Editing a minibinder against a Burkholderia LprI family protein

A tryptophan stands out on the helical face of the target, a Burkholderia protein of the LprI lysozyme inhibitor family, where the strands of an 80-residue minibinder lie across it. Every structure and binding effect here comes from computation, with nothing measured.

Target sequence: MEAVRRCVLDQQLQQIDSAYRSLARKLRQRNPDAAAQLAKSQTGWAGFAGDTCDYVKTTNPQQMIPSDAWLNCWVDFSRARGRILKKWEAQLTQPN

Starting binder: DRVERLLRRLRRNRLFRELLREHPDAVRRAIQEVLSGGAEAAEIEEPGFFIRISRVGNFYIITFTYRDEARILFFSESDD

Predicted starting complex, target first:
Amino acid sequence: MEAVRRCVLDQQLQQIDSAYRSLARKLRQRNPDAAAQLAKSQTGWAGFAGDTCDYVKTTNPQQMIPSDAWLNCWVDFSRARGRILKKWEAQLTQPN
Amino acid sequence: DRVERLLRRLRRNRLFRELLREHPDAVRRAIQEVLSGGAEAAEIEEPGFFIRISRVGNFYIITFTYRDEARILFFSESDD
């Protein structure tokens, strides 16, 4: 189970990195200040997710193996982040 | 030696290599703090760059910003 969660997290973080870099590249062309703000948002998100998942590992409300709770928490955060990054890129490139 | 093994993996990322070249002491200090076992995370924030290293067991998540770009890297020590 840990090996599966590790692979899923690796895939999710790679997808987030790709989505972030795609959006950031388009923003740099249009509004470099917004691209800088996005970079701060990305590391701020990662810091928040990290602090939250450390809390989840410590309290372990589902009584999992602690490393599994940590990995699962990161997967959940990463899926949500990936969705919002892709949404922002779609909004940036929509005609309207 | 663990510091150098971790750095070797992180050097695969071009932006990290640039950060390491310009701020080698800060990067090494953050890595050493996590590897010493004193903290599950180490964070350095300075003008121009940011780095956070989180560790649970053999897993690492490294988040950094340099030149207004961000990266999130994930790996395990067993991934040689």

That tryptophan is W70. Names of this form denote target residues unless marked as the binder's, and numbered positions always refer to the binder. Each mutant is made from and compared with the working design, the best so far.

1. Problem: Predict the outcome of F to N at position 59 on complex formation. Solution: Complex formation is predicted to be favoured, and the edit is kept. On strand 3, phenylalanine packs against E2, R6, W70 and L71. Asparagine retains R6 and hydrogen-bonds to E2, while binder I72 gains contact with L13 and a backbone hydrogen bond to D17. A small polar group probably suits these charged neighbours better than a ring.

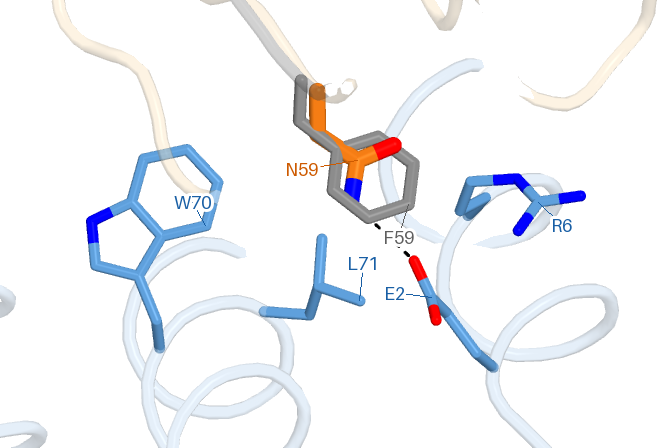
F to N at position 59 near E2, R6, W70 and L71, with the old side chain gray, the new one orange and target residues blue. Only one of the repeated predictions is pictured each time, with dashes for its possible hydrogen bonds; the description keeps to bonds found in a majority of the models.

2. Problem: Could you tell me whether I to P at position 72 loses or gains affinity? Solution: It loses a great deal of predicted affinity and is dropped. Proline, on strand 4, still touches L13 and W45 but gives up Q42 and the backbone hydrogen bond to D17. Lacking an amide hydrogen and restricting the backbone, it probably distorts the strand; contacts on strands 2 and 3 shift too.

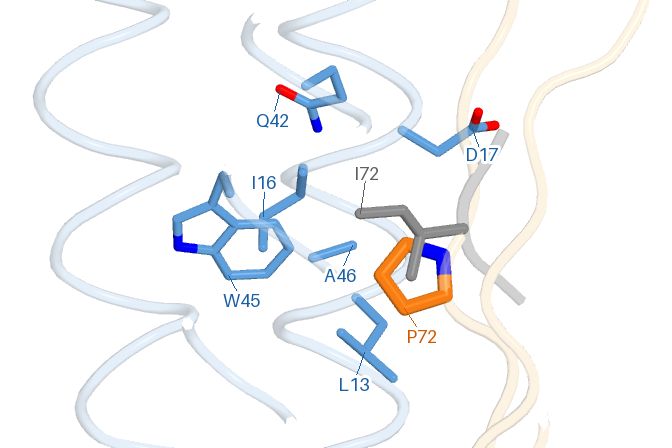
I to P at position 72, with L13, D17, Q42 and W45.

3. Problem: A basic question: what does D to R at position 79 do to affinity? Solution: It leaves predicted affinity about the same and is not adopted. Neither residue holds a lasting target contact from this loop in these models, which may be why reversing the charge matters little.

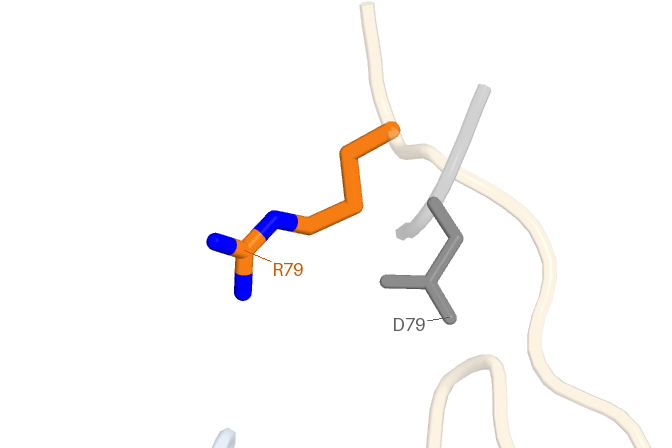
D to R at position 79, with the old binder laid onto the new pose and no target residue near enough to draw.

4. Problem: I to A at position 61: keep or toss? Solution: Toss; predicted binding worsens sharply. From strand 3, isoleucine reaches L13, W70 and W74, whereas alanine reaches only W74. A lone methyl group probably leaves this hydrophobic patch underfilled.

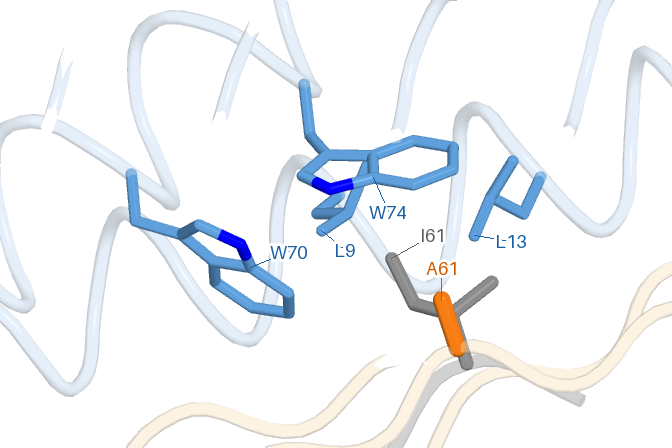
I to A at position 61, with L9, L13, W70 and W74.

5. Problem: Any binding benefit from F to W at position 74? Solution: None; it is a predicted liability and is discarded. Tryptophan keeps this strand 4 residue's contacts with R6, L9, D10 and L13 and adds L71. However, binder N59 trades R6 for W70, and binder I72 loses its hydrogen bond to D17. The larger ring may push its neighbours out of place.

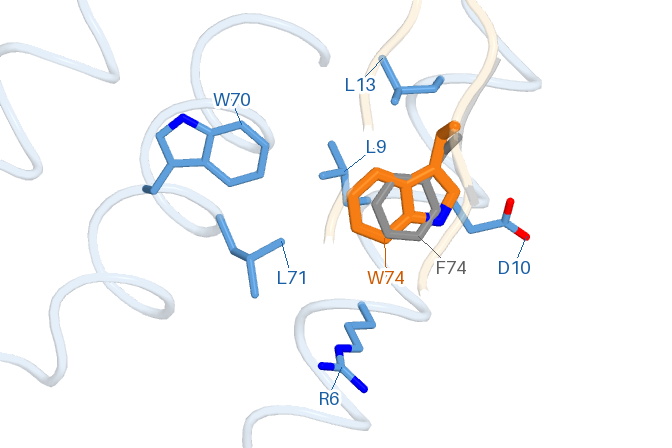
F to W at position 74, with R6, L9, D10, L13 and L71.

6. Problem: How would R to K at position 71 change the interaction? Solution: It would weaken it, by prediction, so arginine stays. On strand 4, arginine lies against R21 despite their like charges. Lysine forms a salt bridge with D17 but stops packing on R21 while remaining near its charge, and the backbone bond from binder I72 to D17 disappears. Arginine's flat guanidinium group may fit against R21 as lysine's tip cannot.

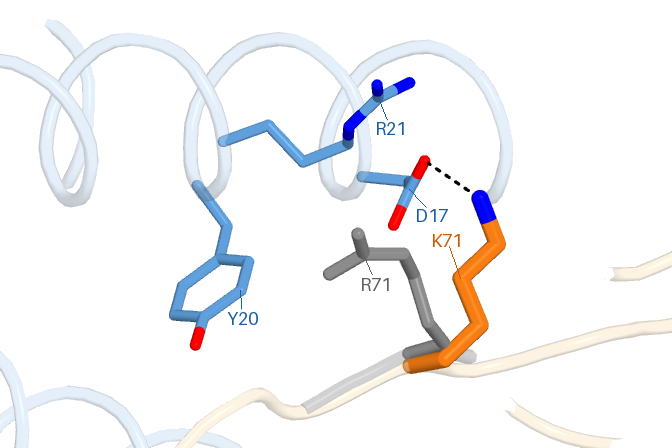
R to K at position 71, with D17, Y20 and R21.

7. Problem: Predict the effect of V to A at position 56 on complex formation. Solution: The complex is predicted to be favoured, and this mutant becomes the working design. Alanine, on strand 2, preserves valine's packing on K57 and W70 but no longer reaches S67. The contacts do not explain the gain.

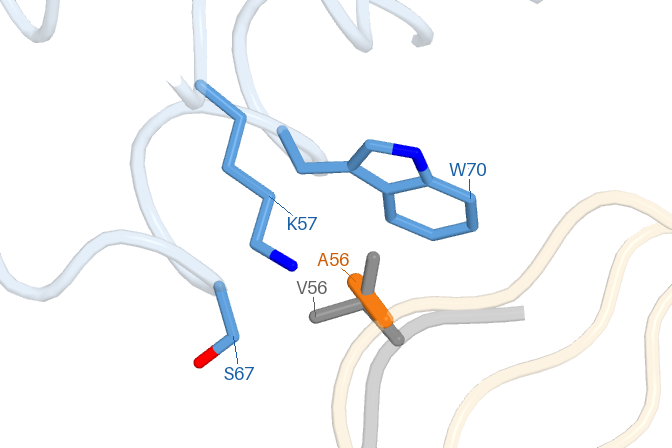
V to A at position 56, with K57, S67 and W70.

8. Problem: I'd be thankful to know whether R to E at position 52, together with I to L at position 72, loses or gains affinity. Solution: Predicted affinity falls steeply, and both edits are dropped. On strand 2, arginine's salt bridge to D51 gives way to a like-charge pairing, although glutamate hydrogen-bonds to the G47 backbone. Leucine keeps L13 and W45 but loses Q42 and the D17 hydrogen bond. Repulsion is a plausible cause, but the edits' effects cannot be separated.

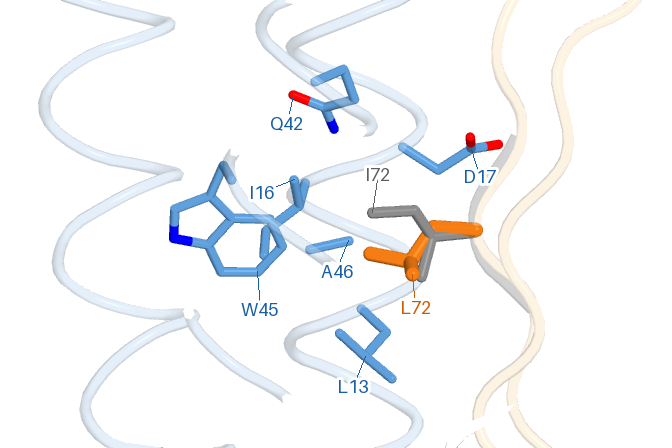
I to L at position 72, with L13, D17, Q42 and W45.

9. Problem: What does A to L at position 30 do to affinity? Solution: It leaves predicted affinity essentially alone, and alanine stays. Neither side chain on helix 3 touches the target consistently, so the extra bulk presumably has nothing there to grip.

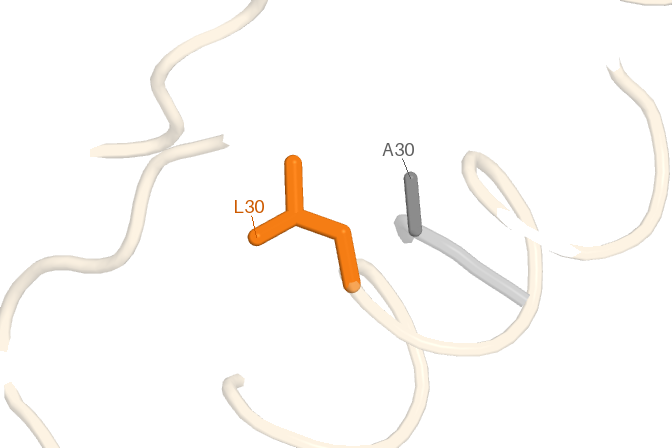
A to L at position 30, with no target residue near enough to draw.

10. Problem: S to D at position 54: keep or toss? Solution: Keep; predicted binding improves. On strand 2, serine only grazes G50, W70 and W74, while aspartate settles against W74. Binder I72 gains A46, though binder A56 loses K57 and binder F74 loses L13. Closer packing may help, but the contacts do not show why an acid should suit this spot.

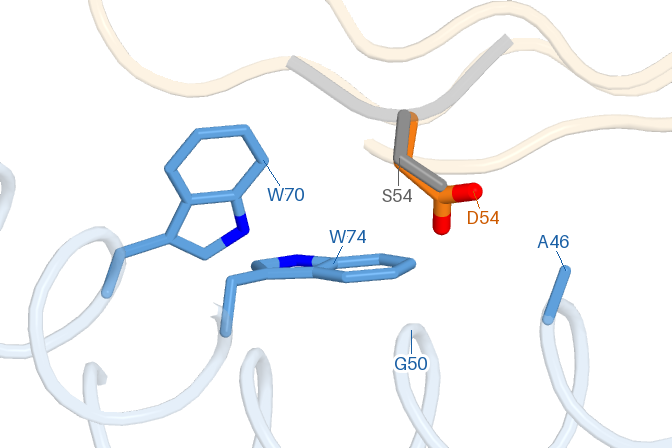
S to D at position 54, with A46, G50, W70 and W74.

11. Problem: Does R to K at position 55 bring any binding benefit? Solution: Neither benefit nor harm is predicted, and the working design stands. Both strand 2 side chains merely brush K57 and W70, so exchanging one positive residue for another probably changes little.

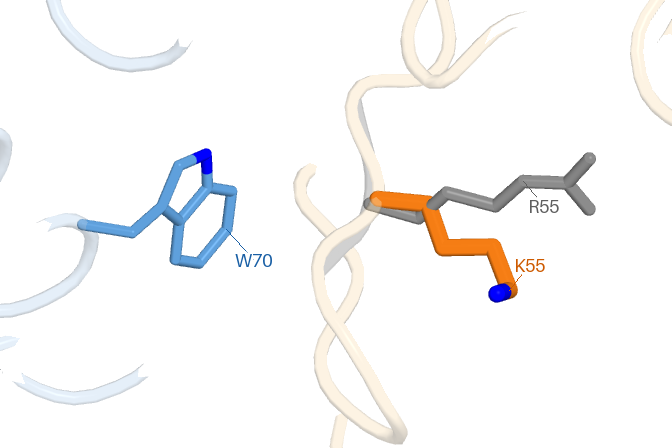
R to K at position 55, beside W70.

12. Problem: How would A to E at position 56 change the interaction? Solution: It likely wouldn't, by prediction, so alanine remains. Glutamate keeps W70, adds packing on K57 and S67, and forms a salt bridge with K57. Meanwhile binder D54 comes near the target's own D54, and binder I72 loses A46. These changes may cancel.

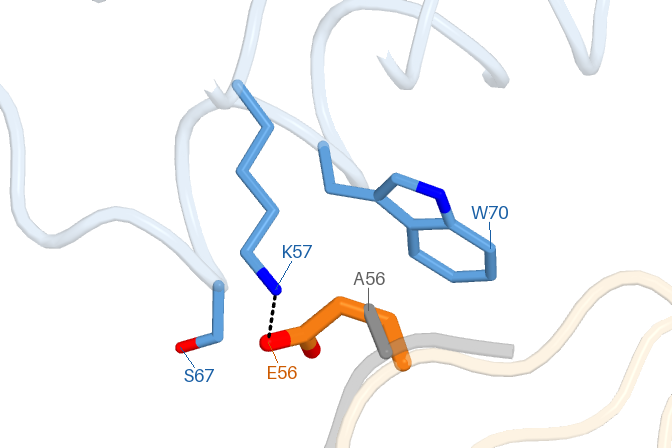
A to E at position 56, with K57, S67 and W70.

13. Problem: Predict how I to V at both positions 61 and 72 affects complex formation. Solution: Complex formation is predicted to be favoured, and both edits carry forward. Binder V61 still reaches L13, W70 and W74; binder V72 holds L13, W45 and A46 but releases Q42. Binder R71 gains a salt bridge with D17, while binder D54 nears the like-charged D51 and binder A70 stops packing on Y20. Shorter, strand-friendly branched side chains may seat the sheet better, though neither edit can be credited alone.

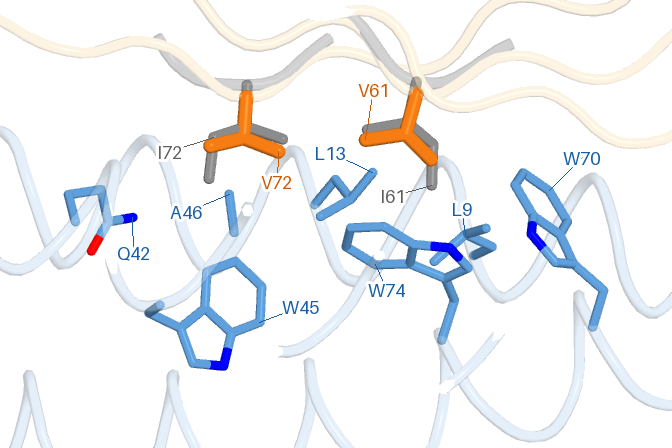
I to V at positions 61 and 72, with L13, Q42, W45, A46, W70 and W74.

14. Problem: Please tell me whether R to Q at position 52 loses or gains affinity. Solution: It loses predicted affinity and is rejected. Arginine packs on G47 and pairs with D51; neutral glutamine only skims A46 and G47. The missing salt bridge is the likely cause, consistent with the loss in mutant 8.

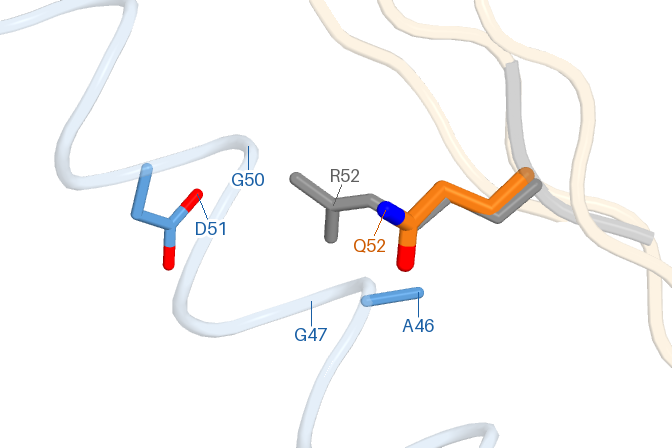
R to Q at position 52, with A46, G47, G50 and D51.

15. Problem: What does F to V at position 74 do to affinity? Solution: It reduces predicted affinity, so phenylalanine stays. Valine retains L9 and D10 and picks up L13, but loses R6 and L71, and neighbouring contacts rearrange. Since tryptophan also fares worse, phenylalanine seems about the right size.

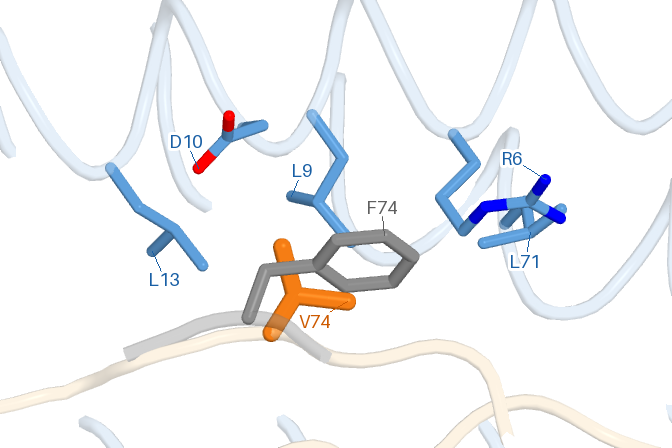
F to V at position 74, with R6, L9, D10, L13 and L71.

16. Problem: E to Q at position 69: keep or toss? Solution: Toss; predicted binding becomes much worse. Glutamate on strand 4 forms a salt bridge with R28, whereas glutamine finds no stable partner, and binder F50 and T65 both lose their packing on T43. The two side chains are similar in shape, so the charge probably anchors this end of the sheet.

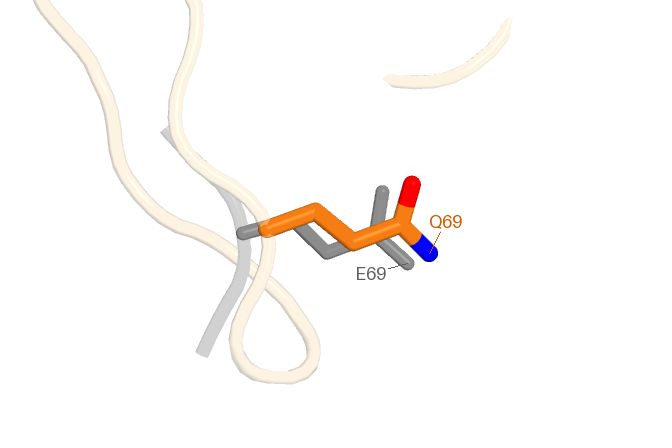
E to Q at position 69, with the old binder laid onto the new pose and no target residue near enough to draw.

17. Problem: Any benefit to binding from N to Y at position 59? Solution: No; it is predicted to be a liability and is left out. Tyrosine keeps the hydrogen bond to E2 and the contacts with R6 and W70, adding packing on E2, S67 and L71. The extra contact does not pay off, suggesting, as with phenylalanine, that a ring is too bulky here.

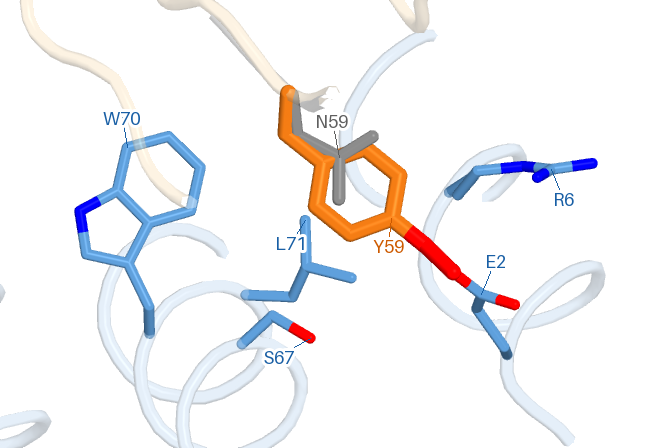
N to Y at position 59, with E2, R6, S67, W70 and L71.

18. Problem: How would E to S at position 40 change the interaction? Solution: Hardly any change is predicted, and glutamate stays. From its loop, glutamate pairs with K57 but also lies near the target's D54. Serine sheds both and hydrogen-bonds to that aspartate, apparently an even trade.

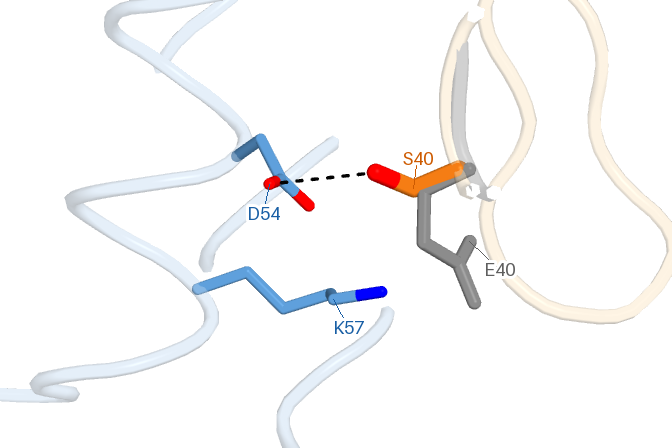
E to S at position 40, with the target's D54 and K57.

The best design overall is mutant 13, with D at position 54, A at 56, N at 59 and V at 61 and 72. It is predicted to bind far better than the starting binder, with a confidently modelled interface.

Final binder: DRVERLLRRLRRNRLFRELLREHPDAVRRAIQEVLSGGAEAAEIEEPGFFIRIDRAGNNYVITFTYRDEARVLFFSESDD

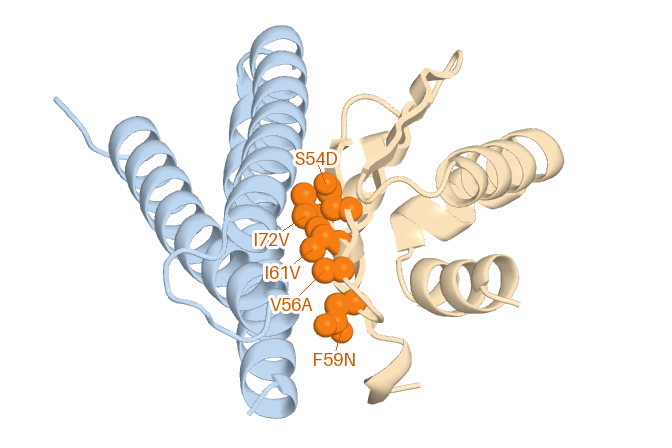
The whole final complex, with the target pale blue, the binder pale orange and side chains that differ from the start as orange spheres.

For this target, the predictions favor a hydrophobic centre of moderate bulk: valines at positions 61 and 72 against L13, W45, A46, W70 and W74, and phenylalanine at 74 against R6, L9, D10 and L71. Around it they favor glutamate at 69 for R28, arginine at 52 for D51, arginine at 71 between D17 and R21, and a small polar residue at 59 for E2. Aspartate at 54 and alanine or glutamate at 56 also suit, for less clear reasons, while positions 30, 40, 55 and 79 tolerate the edits tried. They argue against proline at 72, alanine at 61, rings at 59, a larger or much smaller side chain at 74, lysine at 71, and removing the charge at 52 or 69.